Designing an antibody against a WYL domain-containing protein

The target is a WYL domain-containing protein from Malonomonas rubra: MNFTELISQAGRQRRTVRLTFRGKVDEQQVESAELEPYNTREFGGKVSLFCLDVERCVCLNVDLASIIDAEITNHSFKPRFPVAF

The starting antibody Fv, numbered sequentially along each chain: VH: EVQLQESGPSLVKPSQTLSLTCSVTGDSVTSGEWSWIRKFPGNKLEYMGYIDDDGSTYYHPSLKSRISITRDTSKNQYYLQLNSVTTEDTATYYCASDSGEVWGAGTTVTVSS VL: DIVLTQSPATLSVTPGDSVSLSCRASQSVDVYLHWYQQKSHESPRLLIKYVSVRMSGIPSRFSGSGSGTDFTLSINSVETEDFGMYFCQQKFTDAQTFGGGTKLEIK

The predicted pose of the binder on its target:
């Protein structure tokens, strides 16, 4: 599955995304969060999603390679940063 | 809210074809993946297959020669056809989103002479 | 097919007890392991996806752990509404399979 396309669609529609992804420390540890997606960034050959965790109100960079599931929610968000997809 | 409802016969004779309908409300049958699962007497669950958003299907190898899953996008329904049934096909049949988040109520089908 | 072996087949407990239900896969399913509850005369209900991600509306007394071949569903302080069947499911392959189930029953 190409999650980049789904996440970009959510950002353009101002819809949050529920992501399921692997933990940075233990890749067998699975995490889930509702996120406001803003843009992707590349550094050192890795592509990360810049987003905001809705529940914790903190910004995150999620490695696209760590994502194992994604779905667009029926929740809207008012952008706090430029949405650039 | 997404809802699924199975319909079809409760009794089918051996060697006939079992045909079931799943009616989907609250979502499009072309959105995501939709599956059939059955539960045998004795509480054993068997995954049968799915139809995805572009109409491609997957069938469990044990059923591959007998099973067909199709859809009708205008009616927002998808269908199970199981050919050449035997008494071993007696089960409760569920339609479900393939994610497992939404299930129909199930319909019990008995295969008997 | 990937065989999922659930043990024990039956757990008889008193409300308030804490229990662990085991699911062992015949080969690695990575993190693609899900847990369902099914009560009498009801459809299966997804409790936990991807080993440990609790579904919305599932009480916090339910938790999942494991990876690869060995997985556990834990229920802290069982309540009367928890009695019923529990199934694990692997979706590592398209040839998805379910475990044989564990029956949680009142002692």
């Amino acid at each position: 599955m190409n999650f980049t396309e789904l996440i970009s669609q959510a950002g353009r529609q101002r819809r949050t995304v529920r992501l399921t992804f692997r933990g940075k420390v233990d890749e067998q540890q699975v995490e889930s969060a509702e996120l406001e997606p803003y843009n992707t960034r590349e550094f050192g050959g890795k592509v990360s999603l810049f987003c905001l965790d809705v529940e914790r109100c903190v910004c995150l960079n999620v490695d696209l390679a760590s994502i194992i599931d994604a779905e667009i929610t029926n929740h809207s968000f008012k952008p706090r940063f430029p949405v650039a997809f | 809210e997404v809802q699924l409802q199975e319909s079809g016969p409760s009794l089918v004779k051996p060697s006939q074809t079992l045909s079931l309908t799943c009616s989907v409300t609250g979502d499009s049958v072309t959105s995501g993946e939709w599956s059939w699962i059955r539960k045998f007497p004795g509480n054993k669950l068997e995954y049968m297959g799915y139809i995805d958003d572009d109409g491609s299907t997957y069938y469990h190898p044990s059923l591959k020669s007998r099973i067909s899953i199709t859809r009708d996008t205008s009616k927002n329904q998808y269908y199970l056809q199981l050919n050449s049934v035997t008494t071993e096909d007696t089960a409760t049949y569920y339609c479900a989103s393939d994610s497992g988040e939404v299930w129909g109520a199930g319909t019990t089908v008995t295969v008997s002479s | 097919d990937i065989v999922l072996t659930q043990s024990p087949a039956t757990l008889s407990v008193t409300p308030g007890d804490s229990v662990s239900l085991s699911c062992r896969a015949s080969q690695s399913v990575d993190v693609y392991l899900h847990w369902y509850q099914q009560k009498s005369h009801e459809s299966p209900r997804l409790l936990i996806k991807y080993v440990s991600v609790r579904m919305s509306g599932i009480p916090s007394r339910f938790s999942g752990s494991g990876s690869g071949t060995d997985f556990t569903l834990s229920i802290n302080s069982v309540e009367t509404e928890d009695f019923g069947m529990y199934f694990c499911q692997q979706k590592f392959t398209d040839a998805q399979t379910f475990g044989g189930g564990t029956k949680l029953e009142i002692k």

Every structure and every verdict on binding here comes from a computed prediction of the interface, not from measurement.

1. What does reversing a charge in CDR-H1 with heavy-chain E33R do? Prediction: the mutation is computed to be about neutral. Neither the glutamate nor the arginine keeps a steady contact with the target, and the starting antibody remains the working design.

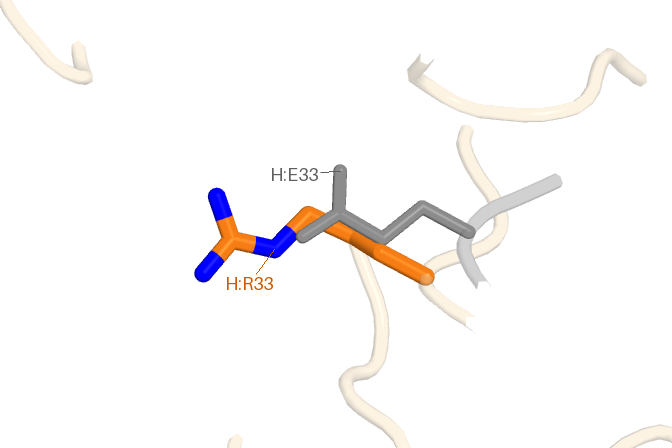
Heavy-chain E33R, with the old side chain gray and the new one orange; target residues, blue in close-ups, are too distant to appear here. The close-ups each come from a single predicted structure, whose polar contacts are dashed; the text goes by what most predictions agree on, which may be fewer bonds.

2. How does light-chain V31R + K49A + V53Y fare? Prediction: it is expected to hurt badly, and is dropped. Light-chain V31 rests against target Q28 and V30, and light-chain V53 against target S32. Larger residues may crowd these spots, but the variant has no reliable pose to show it.

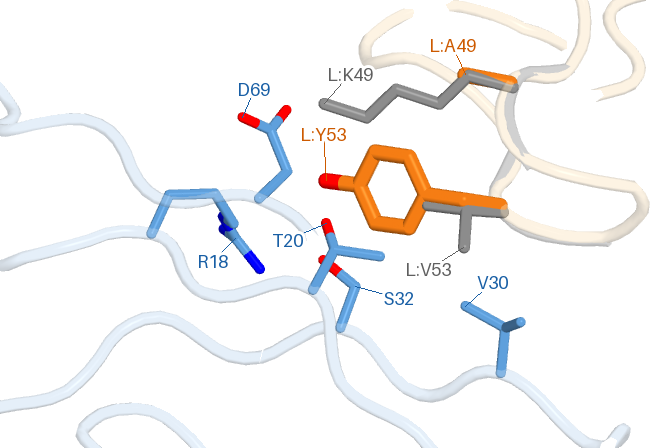
Light-chain K49A + V53Y overlaid on the earlier pose, near target R18, T20, V30, S32 and D69.

3. What about heavy-chain S31R + light-chain V53M + light-chain A95S? Prediction: the set is computed to be very unfavorable, with no dependable placement on the target, and is discarded. Only light-chain V53 has a steady contact beforehand, so the long methionine is a suspect, though the other mutations cannot be cleared.

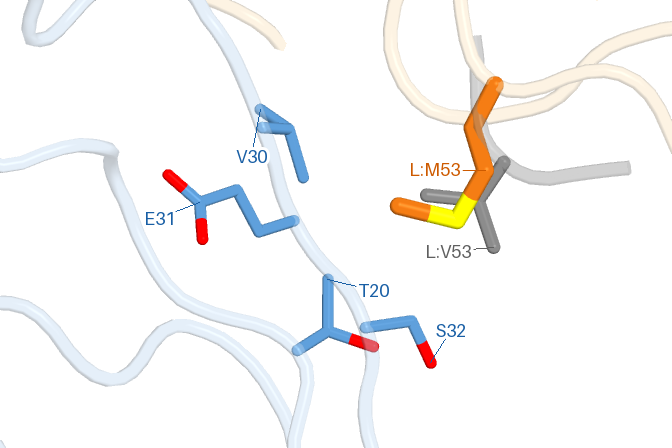
Light-chain V53M beside target T20, V30, E31 and S32.

4. Does heavy-chain E101W + light-chain Y50R + light-chain S52T help or hurt? Prediction: it is expected to hurt greatly, leaving the pose uncertain, and is not kept. Light-chain Y50 in CDR-L2 covers target T20, V30, I68 and D69. Arginine may suit this partly nonpolar patch poorly, or the bulky tryptophan in CDR-H3 may not fit.

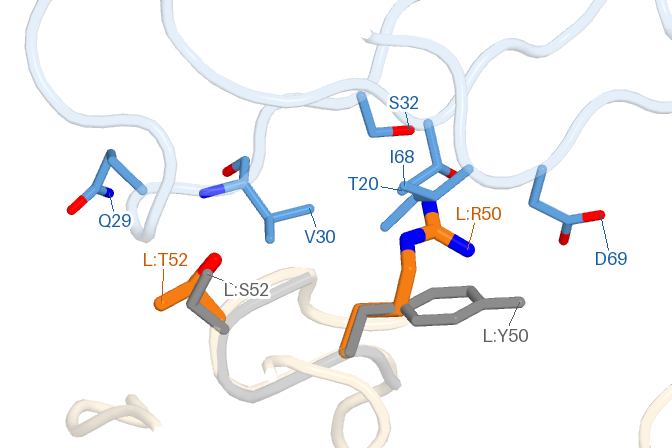
Light-chain Y50R + S52T overlaid on the earlier pose, near target T20, V30, I68 and D69.

5. What follows from heavy-chain E33R + heavy-chain D53S + light-chain V53I? Prediction: computed affinity increases, and this becomes the working design. Where valine meets only target S32, isoleucine also reaches target V30 and E31. Its extra carbon plausibly improves packing against this strand. Neither heavy-chain position makes a steady contact, but the isoleucine's share is not isolated.

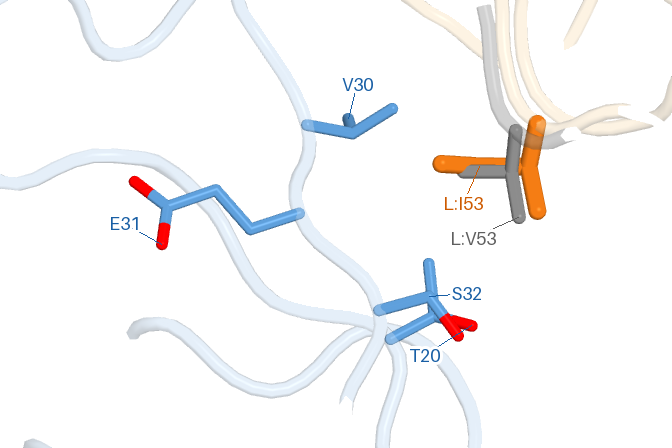
Light-chain V53I beside target T20, V30, E31 and S32.

6. What happens when heavy-chain E101R + light-chain Y32K + light-chain K49D rearranges the charges? Prediction: expected affinity hardly changes, so the working design stays. The arginine replaces a like-charge pairing with a salt bridge to target E71, but sits near positive target R18. The pose shifts, gaining heavy-chain bonds to target R15 and N74 and losing light-chain contacts with target Q28. These effects may cancel.

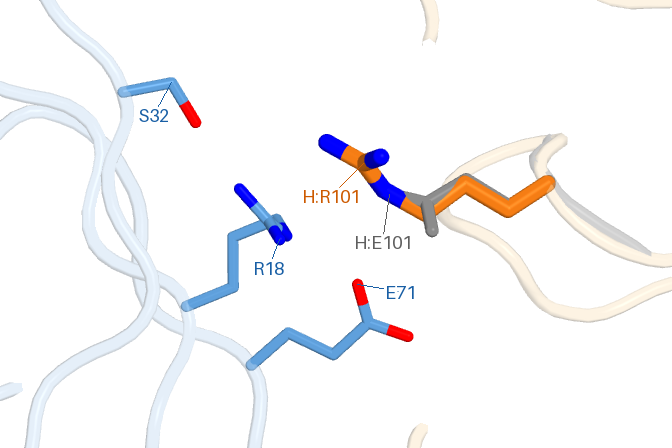
Heavy-chain E101R near target R18, S32 and E71, with the old binder overlaid on the new pose.

7. How does the target receive light-chain D30W + V31Q + I53W? Prediction: the trio is computed to be strongly unfavorable and is set aside, with no credible complex emerging. It removes the acid that pairs with target R22 and hydrogen-bonds to target Q28, and enlarges two side chains lying against target V30. Lost charge pairing and crowding are both plausible causes.

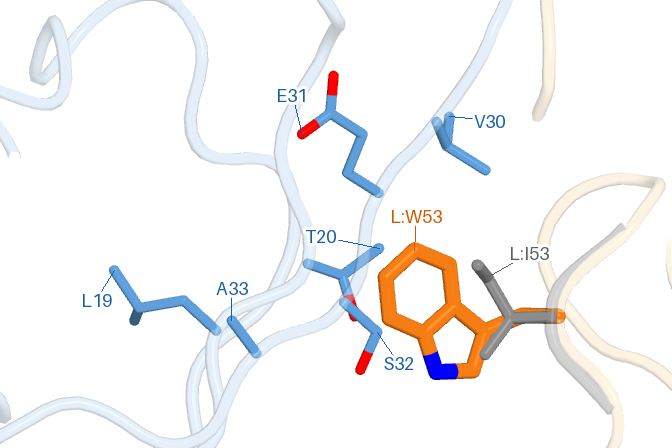
Light-chain I53W overlaid on the earlier pose, near target T20, V30, E31 and S32.

8. What does light-chain Y32S do alone? Prediction: modelled affinity decreases, so the tyrosine stays. This CDR-L1 ring only grazes target R22 and I68, yet with serine those contacts fade and light-chain D30 and V31 also lose contacts with target Q28. The tyrosine may help position its loop.

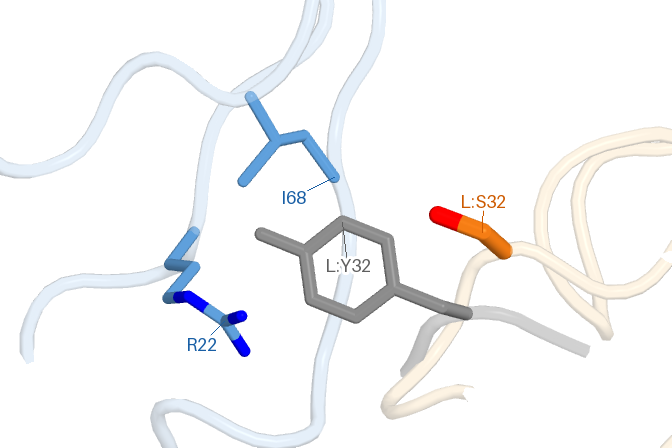
Light-chain Y32S with target R22 and I68.

9. Where does light-chain D30Q + Y32M + K49R lead? Prediction: it is expected to hurt severely, gives no trustworthy pose, and is left behind. Neutral glutamine cannot keep the salt bridge to target R22. Losing the tyrosine, or enlarging the framework lysine beside target D69, could also contribute.

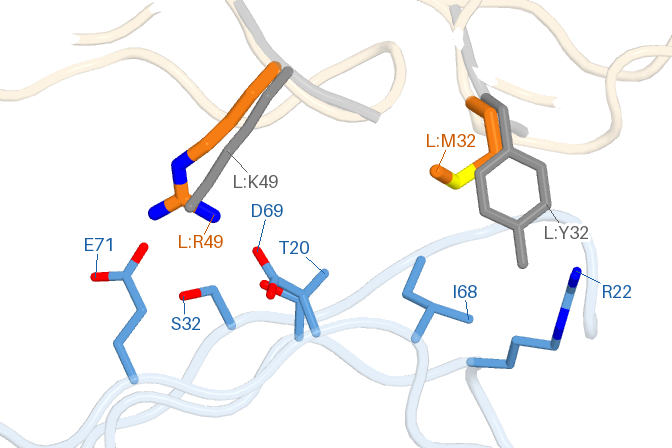
Light-chain Y32M + K49R overlaid on the earlier pose, near target T20, R22, I68, D69 and E71.

10. What is the effect of heavy-chain E101K + light-chain Y32K + light-chain I53V? Prediction: it is predicted to be harmless but no real gain, and is not adopted. Heavy-chain K101 forms a salt bridge with target E71, while the valine reaches only target S32 and light-chain K32 finds no steady partner. Target Q28 trades its hydrogen bond with light-chain D30 for one with light-chain S67. Better charge matching may offset poorer packing.

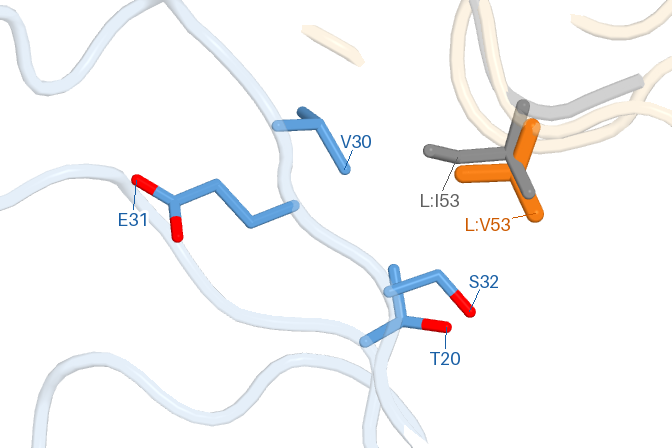
Light-chain I53V beside target T20, V30, E31 and S32.

11. And heavy-chain E101K + light-chain Y50G + light-chain F92N? Prediction: the combination is computed to be favorable and enters the working design. The lysine again pairs with target E71, the glycine gives up most of the tyrosine's packing, and the asparagine brushes target M1. The antibody shifts, losing light-chain contacts with target Q28. In exchange, heavy-chain D27 forms a salt bridge with target R15, and heavy-chain S31 and R33 hydrogen-bond to target Q13 and the target N2 backbone, respectively. Removing the ring may let CDR-H1 settle in, though no single mutation can be credited.

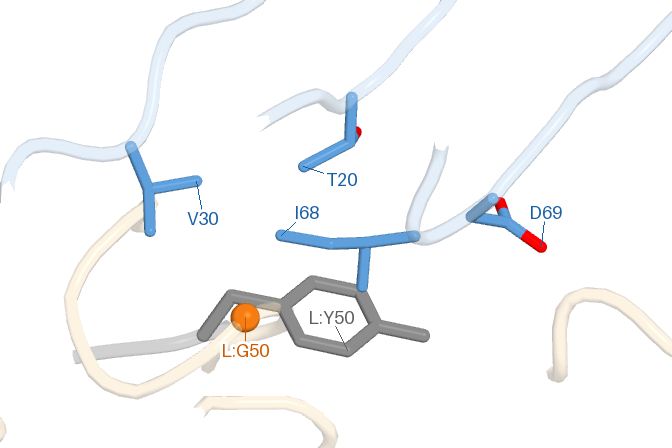
Light-chain Y50G with target T20, V30, I68 and D69.

12. What comes of heavy-chain S31R + heavy-chain S53R + light-chain I53M? Prediction: expected affinity decreases sharply, no convincing pose remains, and the working design stands. Heavy-chain S31 hydrogen-bonds to target Q13 and R15, and heavy-chain S53 lies against target Q9. Arginines may be too large there, and methionine may fit target V30, E31 and S32 less well than branched isoleucine.

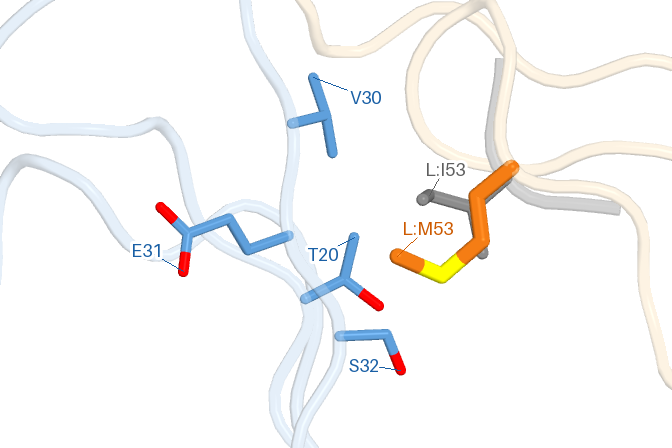
Light-chain I53M overlaid on the earlier pose, near target T20, V30, E31 and S32.

13. How does heavy-chain R33L + heavy-chain S99Y + light-chain S52M turn out? Prediction: it is predicted to be very harmful and is rejected, as the antibody cannot be placed with confidence. Heavy-chain R33 now leans on target F3 and bonds to the target N2 backbone, a bond leucine's side chain cannot make. Both serines skim the target, so their larger replacements may also lack room.

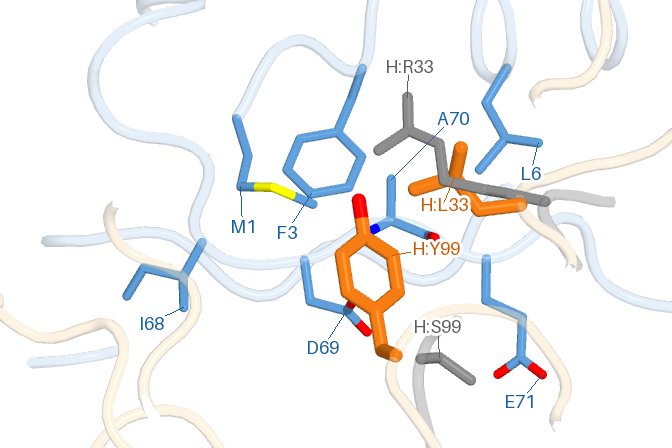
Heavy-chain R33L + S99Y overlaid on the earlier pose, near target M1, F3, L6, D69 and E71.

14. Does light-chain N92L change anything? Prediction: it is expected to help, and joins the working design. A glancing contact between this CDR-L3 residue and target M1 becomes a hydrogen bond between their backbones. Leucine's side chain takes no part in that bond, so it may act indirectly through the loop's shape.

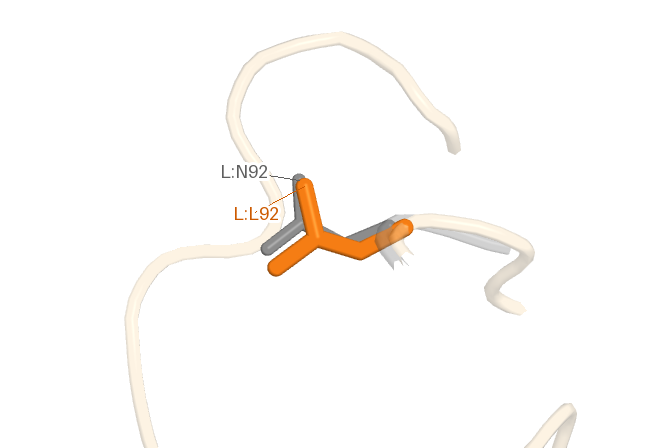
Light-chain N92L, with no target residue near enough to be drawn.

15. What about light-chain T93W, one position along? Prediction: this mutation is computed to be highly unfavorable, so threonine is retained. It makes only slight contact with target M1, and with tryptophan no reliable pose is found. The large ring probably crowds the target's N-terminus or distorts the loop.

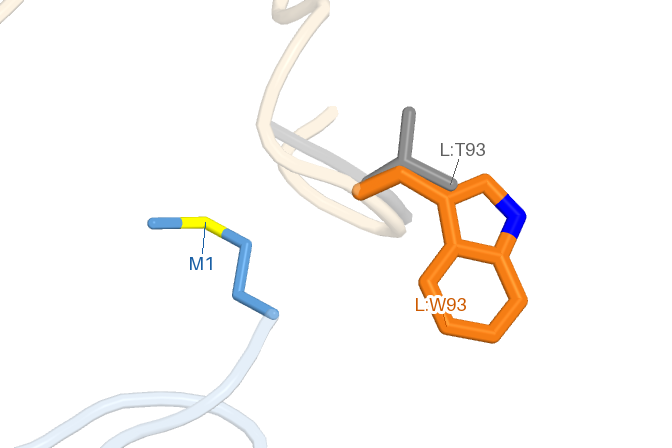
Light-chain T93W overlaid on the earlier pose, near target M1.

16. What does heavy-chain D54E + heavy-chain K101D + light-chain H34N bring? Prediction: computed affinity decreases steeply, and the mutations are not carried forward. The glutamate still lies against target E5, but the new aspartate puts a negative charge beside target E71, where lysine had packed. A faint contact with target I68 disappears, as does light-chain V31's packing with target R22. Charge repulsion is a likely contributor.

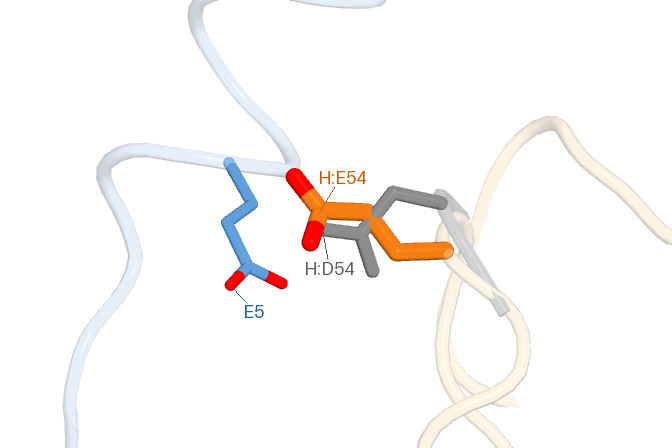
Heavy-chain D54E with target E5.

The best design overall carries heavy-chain E33R + D53S + E101K and light-chain Y50G + V53I + F92L, and its predicted binding is far better than the start's: VH: EVQLQESGPSLVKPSQTLSLTCSVTGDSVTSGRWSWIRKFPGNKLEYMGYIDSDGSTYYHPSLKSRISITRDTSKNQYYLQLNSVTTEDTATYYCASDSGKVWGAGTTVTVSS VL: DIVLTQSPATLSVTPGDSVSLSCRASQSVDVYLHWYQQKSHESPRLLIKGVSIRMSGIPSRFSGSGSGTDFTLSINSVETEDFGMYFCQQKLTDAQTFGGGTKLEIK

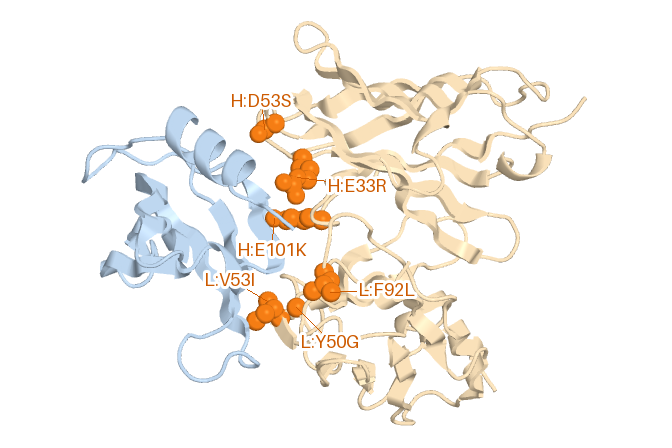
The whole final complex, with the target pale blue, the binder pale orange and the side chains that differ from the start as orange spheres.

The predictions favor a binder that matches this target's charges. Acids at heavy-chain 27 and light-chain 30 pair with target R15 and R22, respectively, and light-chain K49 and K91 both pair with target D69. Lysine at heavy-chain 101 suits neighboring target E71, although the final model shows packing there rather than a salt bridge.

They also favor compact, branched side chains at light-chain 31 and 53 around target V30, and tyrosine at light-chain 32, which ends up against target I68 and bonded to the target A65 backbone. Leucine is preferred to asparagine at light-chain 92, by target M1. Glycine at light-chain 50 accompanies a pose in which small, polar heavy-chain S31 and S53 meet the target helix bearing Q9 and Q13, while heavy-chain R33 reaches target N2 and F3.

The predictions argue most directly against tryptophan at light-chain 93 and serine at light-chain 32. With less certainty, because the mutations come in groups, they also discourage an acid at heavy-chain 101, arginine at heavy-chain 31, loss of the acid at light-chain 30, and methionine or an aromatic ring at light-chain 53.